Q: A phenylalanine stands out near the end of this target, a redoxin family protein from Hymenobacter siberiensis.

The target sequence is: MSTAPALRITVYIFLAETCPISQAATLPLRELHGRYGAQGVRFVGVFPARETTLAGLTAFAKTYQVAFPLQADAGHQLTNKLHARVTPEVVVVAADGRTILYQGRLDDAYAGLGQHRAVTRHHELADALADVAEGRPVAVPRTEPVGCFIE

The starting 64-residue minibinder is: MTERERLHRRLQRIGERISRRGSGERARRVLRIMNARFAEAILSPDRTPEEQREILREFRRLAQ

Structure prediction before any mutation:
Amino acid sequence: MSTAPALRITVYIFLAETCPISQAATLPLRELHGRYGAQGVRFVGVFPARETTLAGLTAFAKTYQVAFPLQADAGHQLTNKLHARVTPEVVVVAADGRTILYQGRLDDAYAGLGQHRAVTRHHELADALADVAEGRPVAVPRTEPVGCFIE
Amino acid sequence: MTERERLHRRLQRIGERISRRGSGERARRVLRIMNARFAEAILSPDRTPEEQREILREFRRLAQ
């Protein structure tokens, strides 16, 4: 039985086809999508690069086994609305479609210059989703994302 | 905060400013170059202070 009420939140993930940090993020994102998708958490991959095409998104989804929808945002409408700055960057939006519950990095697997960690120490998106699913305020609602600059 | 962390934040602020302000083909070309260099720096150890200073000089030149 699902809990009542069902979660009706959206996780936007800003991604780029040629960004290796975005490419690596697809693995933990697949795991979270598998865990939370049936609980009413919608995952949407948002691709702001100007040259994004449907064929490119289809190829990206196939290559990285992404089961959630991917969409272009070449006009930056959603990018600007949500104030995304890099890829990957995640934004968790409440059921009202406007309240941001979490924004920042997926985790700290890539913490900065020369800092690719063998073991991820902080899982900020996962922690935010757990808080929301348990009816708690998000304990860490904002982090600084590390990634490629949006074109 | 460490010197590497300060450098990272400086580079990120430069790239994000161009991303926010730039909408033309030149800005997109500059961002592609910055992204290739920045991603390489994140994925690989940056070992010497001089190499780190050179990355910052390169970003500043590209941002001109």

How do they meet?

A: That phenylalanine, target Phe149, touches all three binder helices. Nearby, target Leu113 sits in a loop against the first two helices. All structures and binding outcomes here are computational estimates, and none has been measured. Each variant is compared with the reference, the best design so far.

Q: Is S19R a gain-of-affinity replacement in the binder?

A: No, predicted affinity falls sharply. Ser19, in helix 1, hydrogen-bonds to the backbone of target Ile150. With arginine there, this variant has no reliable docked structure, so contacts cannot explain the loss. The starting design remains the reference.

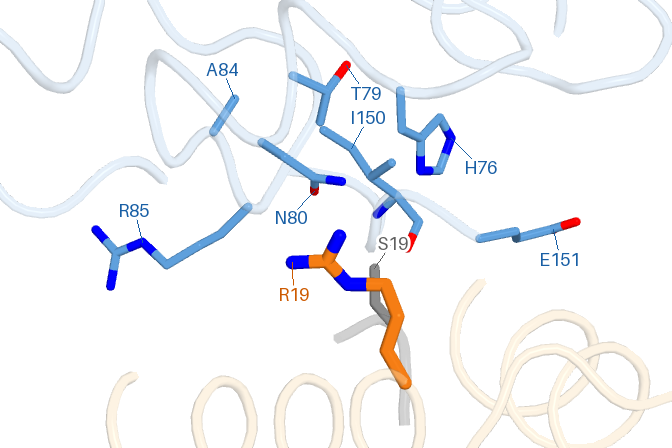
S19R near target His76, Asn80 and Ile150, with the old side chain gray, the new one orange and target residues blue. These views use one predicted model apiece and draw its polar contacts as dashes; the description keeps to bonds found in a majority of the models.

Q: Evaluate the effect of H8F/F38K on affinity.

A: Predicted affinity increases, making this the reference. In helix 1, Phe8 keeps histidine's packing against target Leu113 and Val146 but gives up a hydrogen bond. In helix 2, Lys38 leaves target Leu113, stays against Phe149 and hydrogen-bonds to the Gly147 backbone. Lysine plausibly suits this spot by combining a greasy stem with a polar tip, though neither replacement can be credited alone.

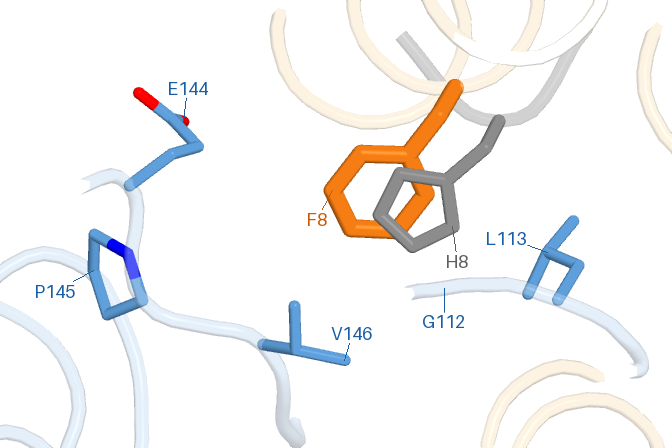
H8F beside target Gly112, Leu113 and Val146.

Q: Give me a call on R9D/G15W: keep, cut, or indifferent?

A: Cut; modelled binding worsens greatly. Asp9 loses arginine's salt bridge from helix 1 to target Glu144. Where Gly15 only grazes target Phe149, tryptophan presses against Phe149, Ile150 and Glu151. The binder shifts, and its Glu16 and Ser19 lose their polar contacts. Added bulk and reversed charge may both contribute.

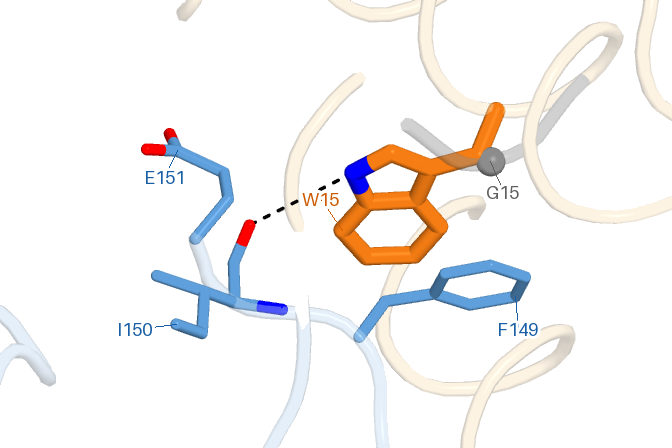
G15W beside target Phe149, Ile150 and Glu151.

Q: Does R32N gain affinity?

A: No, it greatly reduces predicted affinity. Arg32, in helix 2, lies against target Glu151 and forms a salt bridge with it. Asparagine is shorter and neutral, so losing that pairing is a likely cause, but the variant's placement is too uncertain to tell.

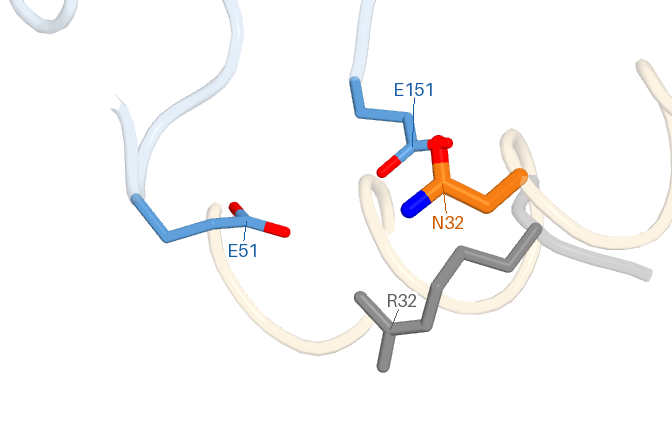
R32N overlaid on the earlier design's pose, with target Glu51 and Glu151.

Q: How does R4L/F8M affect affinity?

A: Computed affinity decreases. Leu4, in helix 1, keeps arginine's contact with target Gln115 and adds Leu113. Met8 still touches target Leu113 but loses Val146, and binder Ser19 loses its hydrogen bond. A flexible methionine may cover this hydrophobic patch less well than a ring, although the two replacements' effects are not separated.

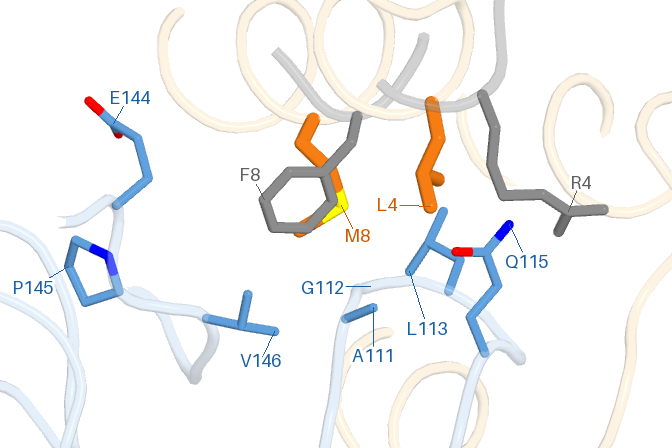
R4L/F8M around target Leu113, Gln115 and Val146.

Q: Your call on L31Y: keep, cut, or indifferent?

A: Cut; binding is expected to be far weaker. Leu31, in helix 2, rests against target Phe149 and Glu151. Tyrosine may be too large for that space, but no dependable bound arrangement emerges to confirm it.

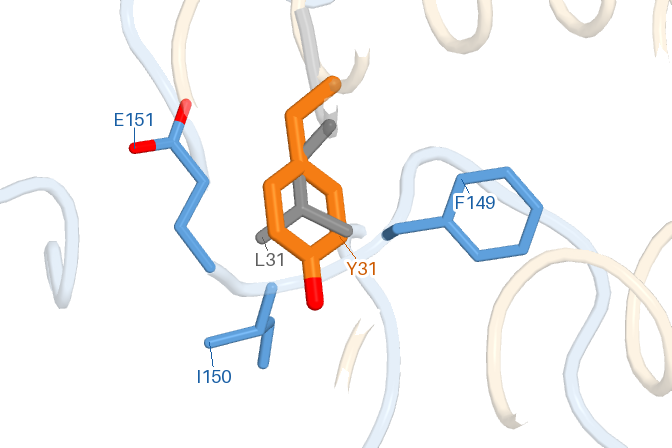
L31Y beside target Phe149, Ile150 and Glu151.

Q: Is S19R a gain-of-affinity replacement on the H8F/F38K reference?

A: Yes, predicted affinity improves, and Arg19 joins the reference. It trades serine's backbone hydrogen bond to target Ile150 for packing there, and reaches far enough to hydrogen-bond with target His76 and Asn80. Binder Gln12 also gains hydrogen bonds to target Glu144 and the Pro145 backbone, though binder Arg28 now approaches the like-charged target Arg50. The same replacement fares badly in the starting design, so its value apparently depends on the surrounding sequence.

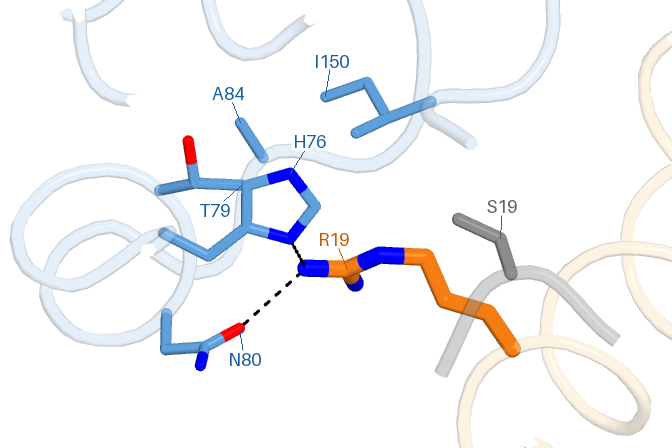
S19R with target His76, Asn80 and Ile150.

Q: Evaluate what E16A/R47L does to affinity.

A: Modelled affinity increases, and both replacements carry forward. Ala16, in helix 1, gives up glutamate's salt bridge to target Arg85. In the binder's loop, Leu47 touches target Leu113 and Gly114, as arginine does. Leucine may better match that nonpolar surface, but the contacts show no obvious source for the gain.

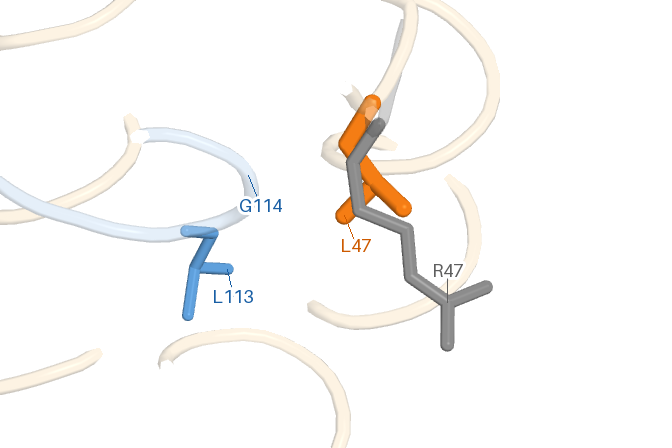
R47L beside target Leu113 and Gly114.

Q: Keep, cut, or indifferent on G15E?

A: Cut; predicted binding is much worse. Gly15 only brushes target Phe149, and the glutamate variant cannot be placed with confidence. Taken with the tryptophan variant, this suggests helix 1 has little room for a large side chain here.

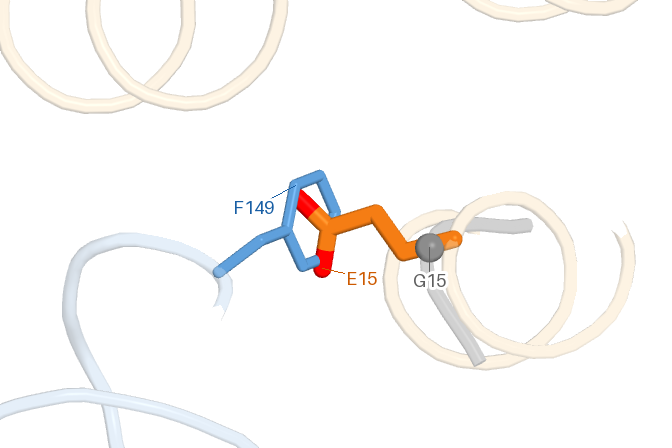
G15E overlaid on the earlier design's pose, beside target Phe149.

Q: Does R9Y/L31T raise affinity?

A: No, it lowers computed affinity. Tyr9 touches target Glu144 but cannot form arginine's salt bridge. Thr31 retains leucine's partners, target Phe149 and Glu151, while binder Arg28 loses contact with that glutamate. Threonine's smaller hydrophobic surface and weaker helix preference could matter, but either replacement may be responsible.

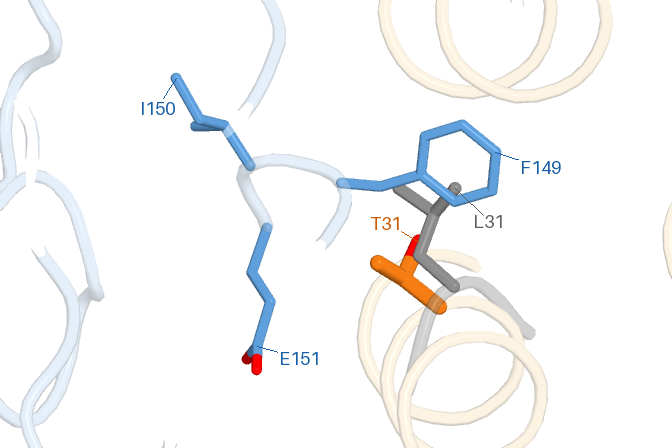
L31T with target Phe149, Ile150 and Glu151.

Q: What is the effect of R28H/Q52Y on affinity?

A: No discernible effect is predicted, so the reference stands. In helix 2, His28 swaps arginine's like-charge encounter with target Arg50 for hydrogen bonds to Arg50 and Glu151, and binder Glu25 gains a salt bridge to that arginine. In helix 3, Tyr52 loses glutamine's hydrogen bond to the target Leu113 backbone. The extra polar contacts bring no evident net benefit.

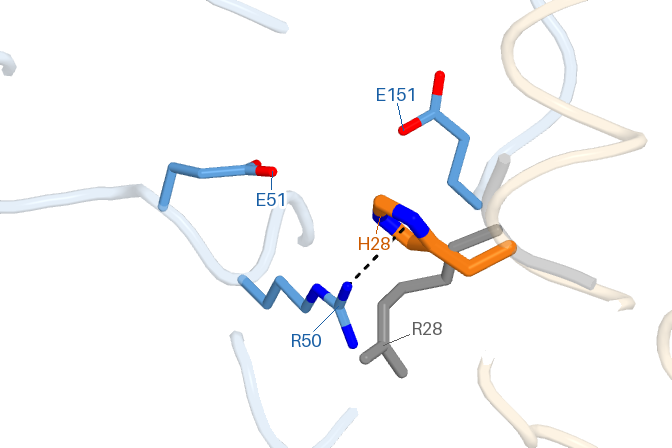
R28H near target Arg50, Glu51 and Glu151.

Q: Give me a call on L47I.

A: Indifferent; modelled binding is flat, and Leu47 stays. Both side chains lie against target Leu113 and Gly114. Binder Ser44 and Asp46 lose backbone hydrogen bonds to the target's Gly114 to His116 stretch, with no apparent cost.

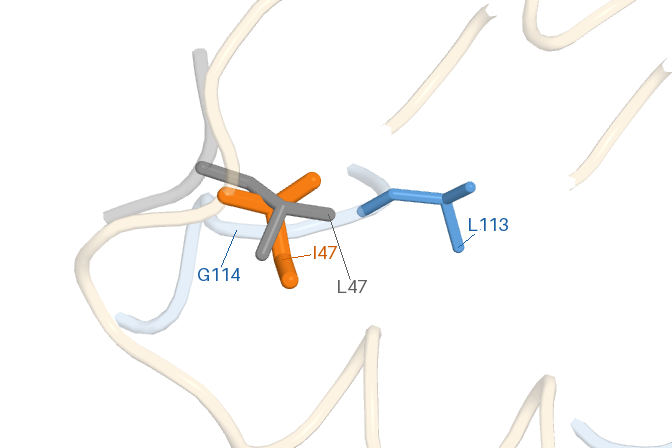
L47I beside target Leu113 and Gly114.

Q: Is Q52Y alone a gain-of-affinity replacement?

A: No, predicted affinity is essentially unchanged, and Gln52 stays. Tyrosine keeps the packing against target Leu113 without the hydrogen bond, while binder Ile42 gains contact with that leucine. The bond seems dispensable.

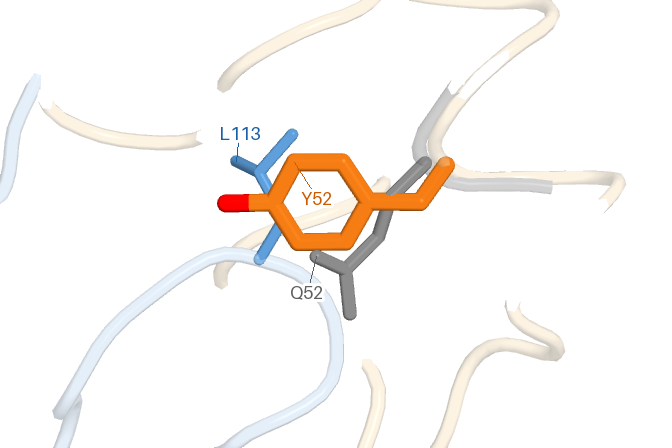
Q52Y beside target Leu113.

Q: Evaluate the effect of R19Y/A41L.

A: Expected affinity drops steeply. Tyr19 lies against target Arg85 and Ile150 but lacks arginine's hydrogen bonds to target His76 and Asn80. In helix 2, Ala41 nestles against target Leu113 and pairs backbones with Gly114, whereas Leu41 loses that bond and only skims Leu113. Helix 1 also loses contacts with target Glu144. Lost polar reach and excess bulk are both plausible causes.

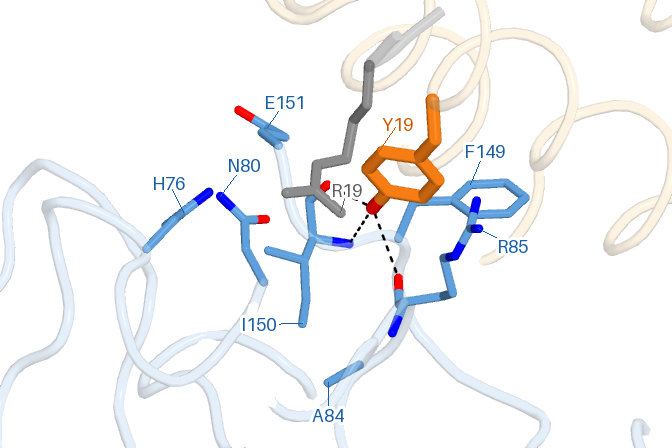
R19Y among target His76, Asn80, Arg85 and Ile150.

Q: Is R9K a keep, a cut, or indifferent?

A: Indifferent; computed binding holds level, and Arg9 remains. Lysine touches target Glu144 without arginine's salt bridge. That bridge therefore seems unnecessary, at least while the position stays positively charged.

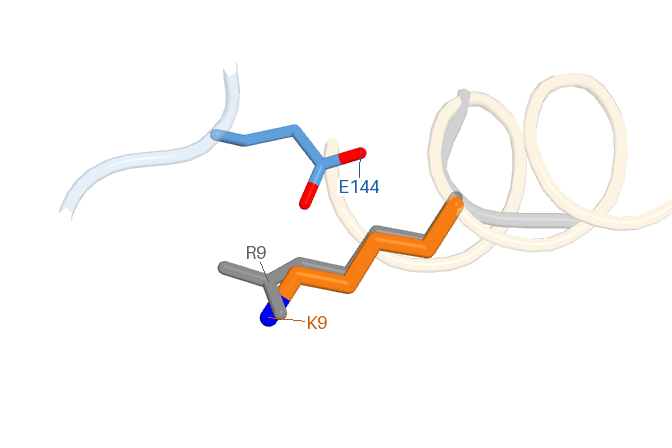
R9K beside target Glu144.

Q: Does F8L/R28K bring a gain in affinity?

A: No, it brings a large predicted loss. Phe8 spans target Gly112, Leu113, Glu144 and Val146, while Leu8 reaches only Val146. Lys28 stays near the positive target Arg50 but loses arginine's packing there and on Glu151. Binder Arg32 also loses its salt bridge. Thinner contact at both sites may contribute.

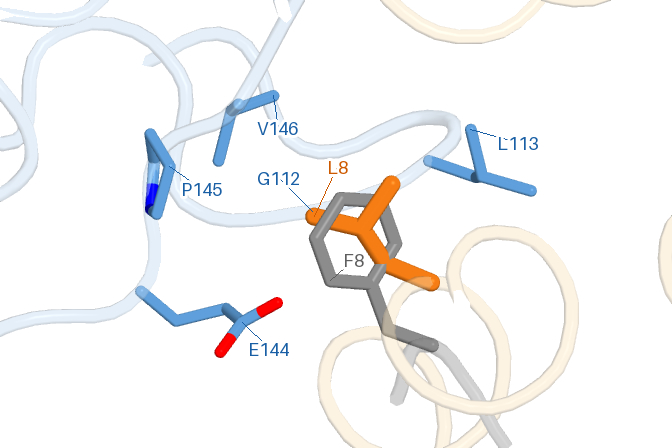
F8L with target Gly112, Leu113, Glu144 and Val146.

Q: How does affinity respond to R9S/R28F?

A: Predicted affinity decreases greatly. Arg9 engages target Glu144, and Arg28 target Arg50 and Glu151, but neither Ser9 nor Phe28 holds a lasting contact. The binder shifts and its Gln12 loses its hydrogen bonds. These charged patches may favor longer or more polar partners.

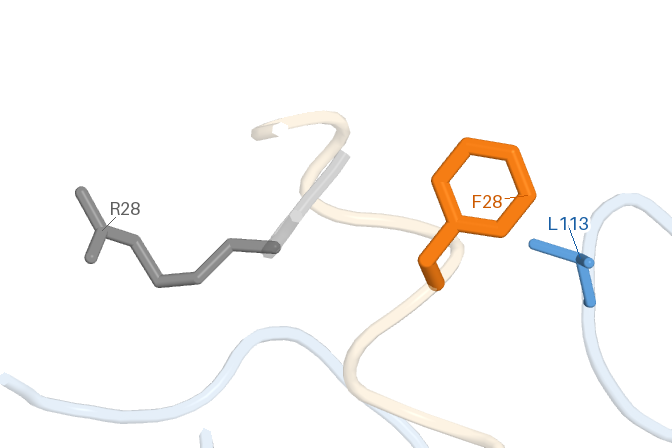
R28F with the old binder overlaid on the new pose and target Leu113 drawn.

Q: Which design comes out best overall?

A: The one carrying H8F/E16A/S19R/F38K/R47L. It is predicted to bind far better than the start, with a confidently modelled interface.

Its sequence is: MTERERLFRRLQRIGARIRRRGSGERARRVLRIMNARKAEAILSPDLTPEEQREILREFRRLAQ

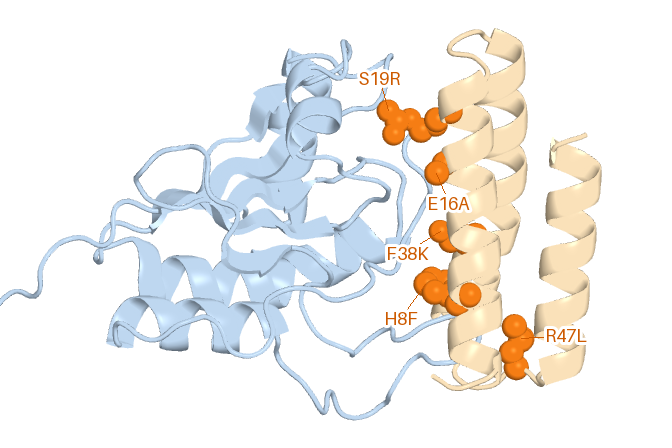
The final complex, with the target pale blue, the binder pale orange and side chains that differ from the start as orange spheres.

Q: What does this target want from a binder?

A: The predictions favor hydrophobic cover over two neighboring patches. Around target Leu113 and Val146, that means an aromatic ring at binder position 8, a small Ala41 and leucine or isoleucine at 47, though the preferences at 8 and 41 rest on paired replacements. Target Phe149 is surrounded by binder Leu31, Met34, Asn35, Lys38 and Phe59, with Asn35 and Lys38 also hydrogen-bonding to the target backbone.

At the edges, they favor long, positive binder side chains: Arg32 for target Glu151, arginine or lysine at 9 for target Glu144, and, once Phe8 and Lys38 are present, Arg19 for target His76 and Asn80. Binder position 52 tolerates tyrosine, as does the design with histidine added at 28.

They argue against bulk at binder Gly15, tyrosine at 31, shortening Arg32 to asparagine, and removing the charges at 9 and 28 together.